Designing a minibinder against a guanylate kinase

The target is guanylate kinase from Acidimicrobiaceae: MIVVICGPGGVGKGTIARRLAGSLPSAHLARSWTTRPRRPGEGDEAYEFVSREDFESAIDQGMFVEWASFNGRLYGTPRSELERGDPTILEIDVQGARSVRMLELEAAIIGVVPPSFHELERRMRARGDDDAHVESRLAIAANEVEAMIGLADHIVVNDRLERAIDEVAGIVRGAALRPE

The starting design is a 75-residue minibinder: QSSFDRGGFSKEEFKRALRALFEKAKRLKDKGKGDSPNYKAVVRLLRNYLKYFRERDDDEEVEEIWDDFLREFIQ

Here is the predicted structure of the unmutated complex.
């Protein structure tokens, strides 16, 4: 079974995905390829850092179940990751989630949304984003919310992190009891 | 110009999200899903996002959506 966690930047989807994976004995949080440079102190848990040339070669070989460009960098989930867990959890953007739906993979798509744009703005500023960056990201977030409302099987409001984690975990456990 | 017309933030993106939320809530209600977790989430988001927009700009379409929201979902 595949579980997709998607949502706008700053909504906390990465934290939810990691916590979900840690709470489920057989879960695998999928590891993506990226062409962005590794940041200082960043480990290898979430990403395999590759050259653009290697990434594009992998595209030509059909390696990825989904891939997308974001801020001039490439991100992709290898197909081999999909069978590594029960569930396998994909933390990806709406563009990648749409790809999963279009391939008709058996997946639960969980859209995580902020309770209000005030909260999303506050979280972005707490992360250190400046005013101009925040305004640009809010427009992107609005577009992502629109797309996700039409795509997601389950809509989870991240009003409180622990409550949202519990809700997501409940959805996943319910889906596992009905594998058909 | 309103605060929505400054650089990187367009009010049209926000209005599309409001319309999508309204239509989703309506579809869920019409299908008898008015007590579902998804319905409750969408109605909550629609109310909060309408309030956010209305605090920043007067927009005739948004005011119509707000009036329709109150009539359709809040009563």

The site combines target helices bearing Phe117, His118, Glu121 and the stretch from Glu135 to Ile149 with strand residues such as Val113, Ile155 and Val157, and a loop from Pro114 to Ser116. The binder's first helix lies mainly along the stretch from Glu135 to Ile149, while its second runs from the strands past the loop to His118. All structures and changes in binding described here come from computation, with nothing measured in the lab. Each candidate is compared with the working design, the best so far.

The first candidate carries A17L, and predicted affinity increases. In the binder's first helix, Ala17 only grazes the target's Ala142 and Glu146. Leucine rests against both and also reaches Phe117 and Val145, so it probably fills a largely hydrophobic space that a methyl group leaves empty. Elsewhere, binder Lys24 gains a hydrogen bond to the backbone of target Ile149, and binder Leu45 loses touch with target Pro115. This becomes the working design.

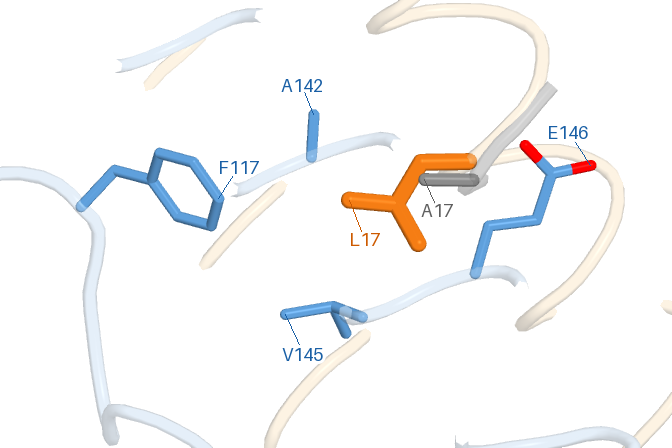
A17L beside Phe117, Ala142, Val145 and Glu146, with the old side chain gray, the new one orange and target residues blue. Here and below, any dashes link polar atoms that lie close in one sampled model; the text counts only contacts that most of the models share.

L17Y, at the same position, is expected to be a far weaker binder. Leucine sits among the target's Phe117, Ala142, Val145 and Glu146, but the tyrosine variant cannot be placed reliably, so its contacts are unknown. A rigid ring with a polar tip may be too much for this space. Leu17 stays.

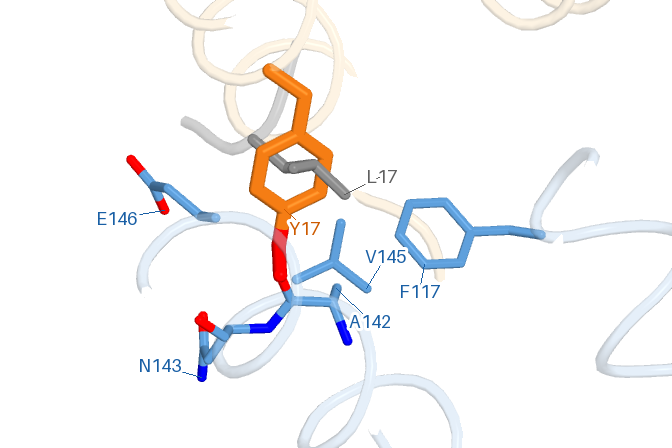
L17Y with target Phe117, Ala142, Asn143, Val145 and Glu146.

With R16K, predicted affinity is essentially unchanged. Binder Arg16 forms a hydrogen bond to target Asn143 and a salt bridge with Glu146, whereas lysine merely lies against Glu146. Those polar links seem to add little, perhaps because water competes for them. The mutation is not kept.

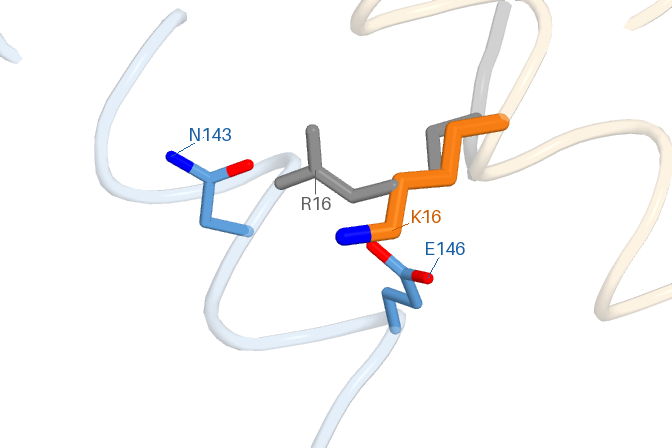
R16K with target Asn143 and Glu146.

E13S+R56Y ranks about level with the working design. In the first helix, Glu13 skims the target's Ala139 and Asn143, while serine settles against Ala139 and hydrogen bonds to Asn143. In the second, Tyr56 gives up arginine's salt bridge with target Glu121 and only brushes His118. A gain and a loss may cancel, or both may be minor. Neither mutation is retained.

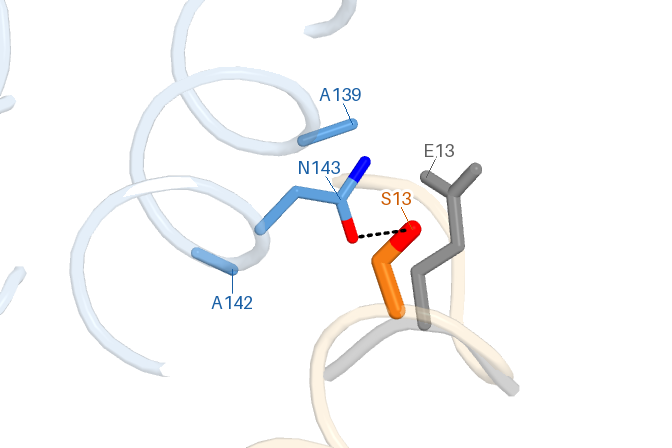
E13S with target Ala139, Ala142 and Asn143.

For N38T+Y52F, both in the second helix, predicted affinity decreases sharply. Binder Asn38 hydrogen bonds to the target backbone at Asp153 and Ile155, and the shorter threonine only leans on Ile155. Phe52 keeps tyrosine's contacts with target Phe117 and His118 but has no hydroxyl to offer Glu121. Binder Glu13 picks up a hydrogen bond to target Asn143. Since both mutations remove hydrogen bonds, this candidate alone cannot assign the loss, and it is dropped.

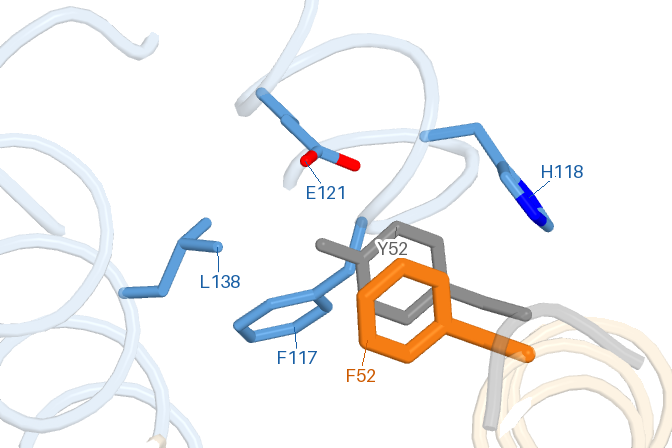
Y52F with target Phe117, His118, Glu121 and Leu138.

A41V+R56Y ranks worse. Binder Val41 touches target Ile155 just as alanine does, and Tyr56 trades the Glu121 salt bridge for contact with His118. Binder Arg44 gains contact with target Val157, but binder Arg6 comes near the like-charged target Arg125. R56Y was tolerated alongside E13S, so suspicion falls on valine, whose branching may crowd the strand or suit the helix poorly, though it is not tested alone. The working design stands.

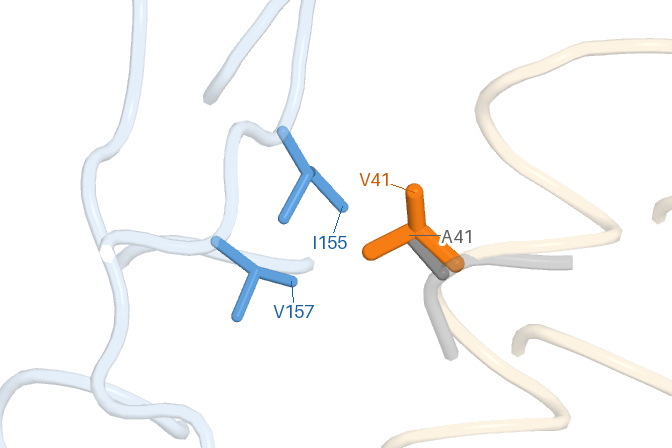
A41V with target Ile155 and Val157.

The candidate with L21I+L45Q is expected to be a much weaker binder. In the working design, Leu21 covers target Ile149 and Leu45 covers Val113 and Val157. The variant has no trustworthy modelled position on the target. Putting a polar amide against these valines is a plausible cause, although isoleucine's different shape could also matter. Both leucines stay.

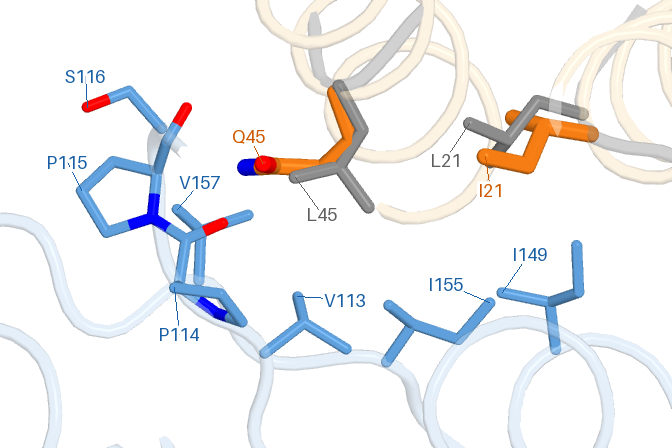
L21I+L45Q, laid onto the earlier design's pose, with target Val113, Pro114, Pro115, Ser116, Ile149, Ile155 and Val157.

With S10L+E13A, predicted affinity increases. Ser10, early in the first helix, has no consistent contact, whereas leucine reaches the target's Glu135, Leu138 and Ala139. Alanine at 13 sits against Ala139, which glutamate only skimmed. Some contacts go: binder Phe9 leaves Leu138, Arg16 no longer lies against Glu146 though its salt bridge survives, and Lys24 loses its backbone hydrogen bond. Better nonpolar coverage of the target helix probably outweighs this, but the credit belongs to the pair. Both mutations join Leu17 in the working design.

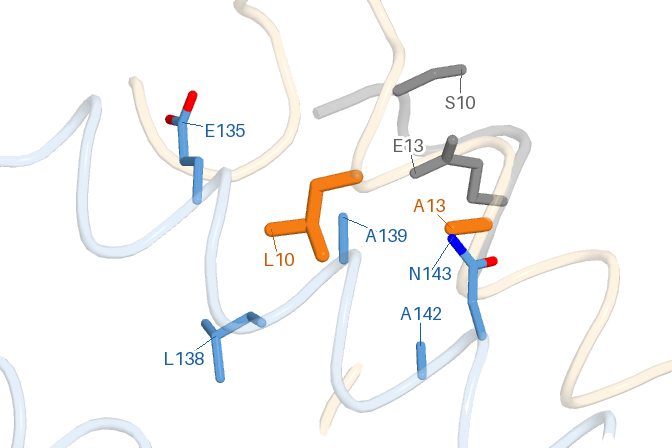
S10L+E13A with target Glu135, Leu138, Ala139, Ala142 and Asn143.

R6H+Y52W leaves the ranking much as it is. In the binder's opening loop, Arg6 is only loosely near target Asp131 and Glu135, while histidine contacts Glu135 and hydrogen bonds to it. Trp52 preserves tyrosine's interactions with target Phe117, His118 and Glu121 and extends to Leu138. A larger ring seems to fit here, but the added contacts bring no predicted gain, and the pair is set aside.

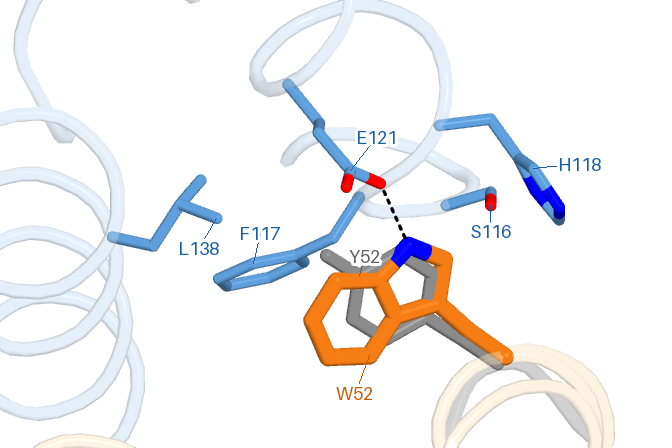
Y52W with target Ser116, Phe117, His118, Glu121 and Leu138.

Predicted affinity also holds steady with A13V+F14M. Binder Val13 adds target Ala142 to the Ala139 contact, and Met14 meets Phe117 as phenylalanine does. Binder Arg16 and Ala20 come against target Glu146, and Lys24 regains its hydrogen bond to the Ile149 backbone. The contacts do not explain the lack of improvement, and neither mutation is carried forward.

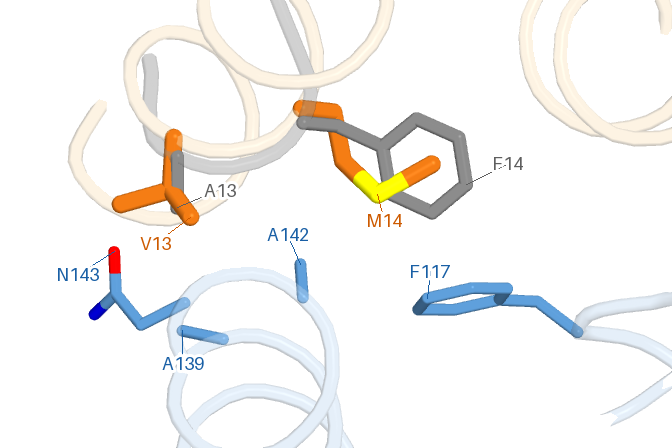
A13V+F14M with target Phe117, Ala139, Ala142 and Asn143.

F14L on its own is expected to bind about as well as the working design. Leucine takes over the contact with target Phe117. Together with the methionine result, this suggests that a nonpolar side chain suffices at binder position 14, with no need for a ring. Phe14 remains.

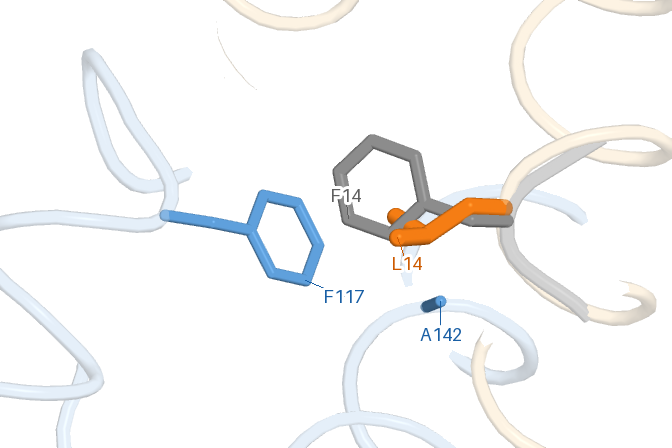
F14L with target Phe117 and Ala142.

F9Y+K24V makes no real difference to the ranking. Binder Tyr9 makes fuller contact with target Ala139 than phenylalanine does, and Val24 replaces lysine against Ile149. Lysine presumably serves there through its hydrocarbon stem, which valine can imitate. The working design is unchanged.

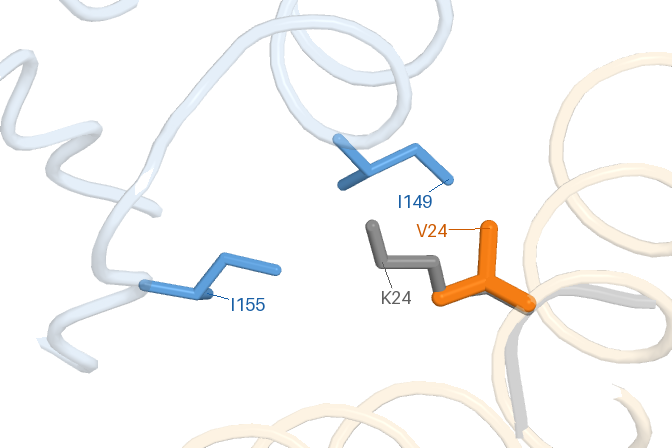
K24V with target Ile149 and Ile155.

For R6Y, predicted affinity stays where it is. Arginine is at the fringe of target Asp131 and Glu135, and tyrosine only glances off Glu135, while binder Phe14 gains contact with target Ala142. This loop position appears too loosely engaged for its charge to count, and the mutation is left behind.

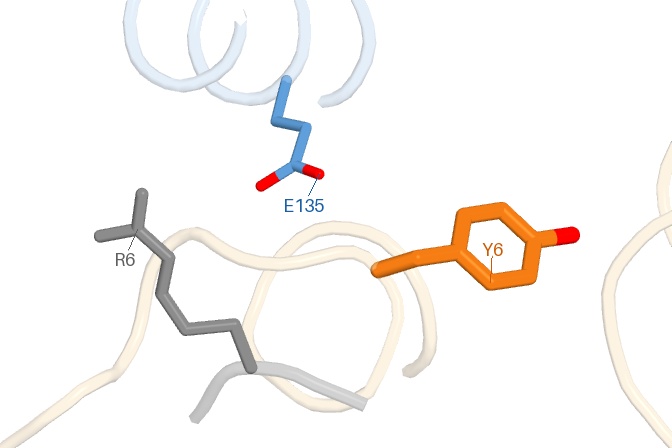
R6Y near target Glu135, with the old binder laid onto the new pose.

R16E+Y52F ranks about the same as the working design. Binder Glu16 loses arginine's links to target Asn143 and Glu146 and puts a negative charge near the latter. Phe52 again keeps Phe117 and His118 while losing the hydrogen bond to Glu121. Both the charge and the hydroxyl therefore look dispensable. This points to N38T as the likelier cause of the large loss with N38T+Y52F, although the background has since changed. Neither mutation is adopted.

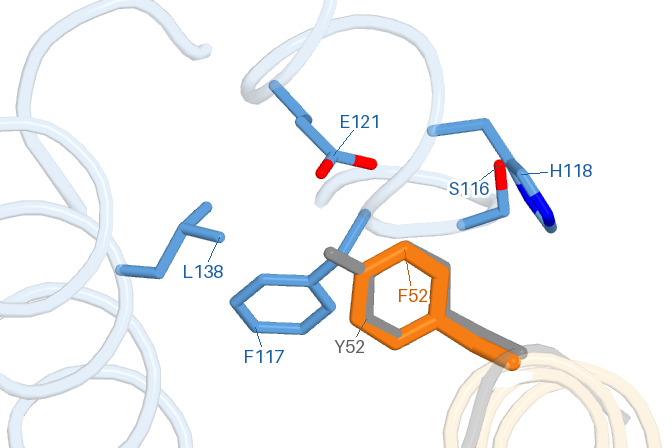
Y52F with target Ser116, Phe117, His118, Glu121 and Leu138.

R16K returns, now alongside Leu10 and Ala13, and predicted affinity is again unmoved. Lysine lies against target Glu146 without arginine's salt bridge or its hydrogen bond to Asn143, and binder Ala20 also meets Glu146. Position 16 seems tolerant in either background, and arginine stays.

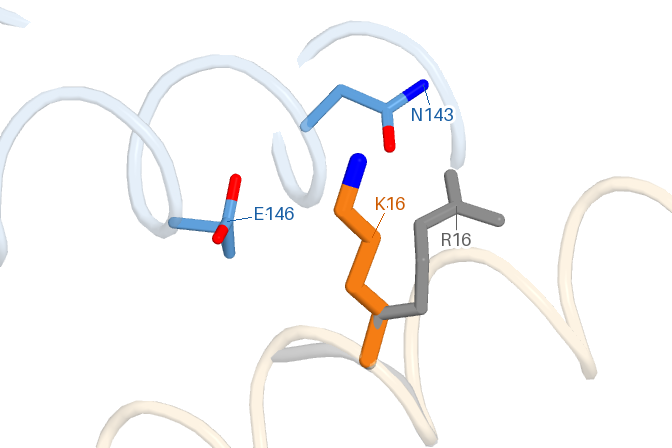
R16K with target Asn143 and Glu146.

L45Y+Y52Q ranks far worse. Binder Tyr45 still touches target Val113 and Val157, but Gln52 abandons Phe117, His118 and Glu121 for Ser116. Although Lys24 recovers its backbone hydrogen bond, binder Leu17, Ala41 and Arg44 lose contact with target Ala142, Ile155 and Asp159, respectively. A bulky ring at 45 may lever the helices away, and glutamine at 52 lacks the aromatic face that covered Phe117. Either could account for the drop, and both are discarded.

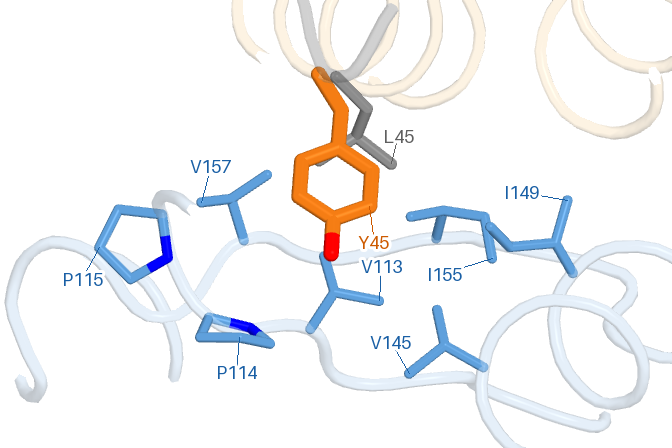
L45Y with target Val113, Pro114, Pro115, Val145, Ile149, Ile155 and Val157.

R6K is expected to be neither a stronger nor a weaker binder. In place of arginine's faint contacts with target Asp131 and Glu135, Lys6 makes a hydrogen bond to Glu135 involving the backbone. As with histidine and tyrosine, the side chain here seems to matter little, and the mutation is not kept.

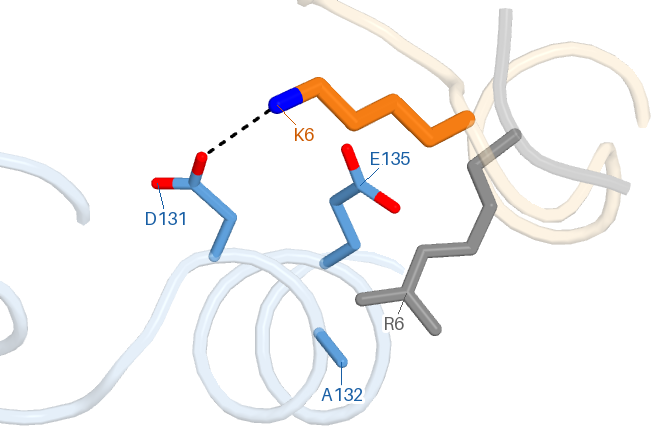
R6K with target Asp131, Ala132 and Glu135.

The best design overall carries S10L+E13A+A17L. It ranks far better than the start, and its interface is predicted with confidence: QSSFDRGGFLKEAFKRLLRALFEKAKRLKDKGKGDSPNYKAVVRLLRNYLKYFRERDDDEEVEEIWDDFLREFIQ

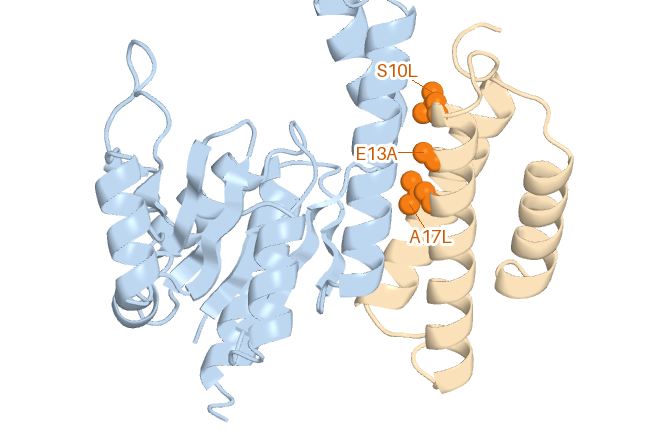
The final complex, with the target pale blue, the binder pale orange and the side chains that differ from the start as orange spheres.

On this target, the predictions favor nonpolar side chains of fitting size along the binder's first helix. The clearest case is leucine at 17, among the target's Phe117, Ala142, Val145 and Glu146, where alanine seems too small and tyrosine too large. Leucine at 10 paired with alanine at 13 covers the area around target Leu138 and Ala139, and phenylalanine, leucine or methionine at 14 can meet Phe117.

The evidence for the remaining contacts comes from paired mutations and is less direct. It favors keeping binder Asn38 for the target backbone at Asp153 and Ile155, a small residue at 41 against Ile155, leucines at 21 and 45 over Ile149, Val113 and Val157, and an aromatic ring at 52 against Phe117 and His118. The changes to avoid are tyrosine at 17 and, with less certainty, threonine at 38, valine at 41, isoleucine at 21, glutamine or tyrosine at 45 and glutamine at 52. The substitutions tried at binder positions 6, 9, 16 and 24 barely move predicted affinity, so fitting the hydrophobic surface looks more rewarding than tuning the surrounding charges.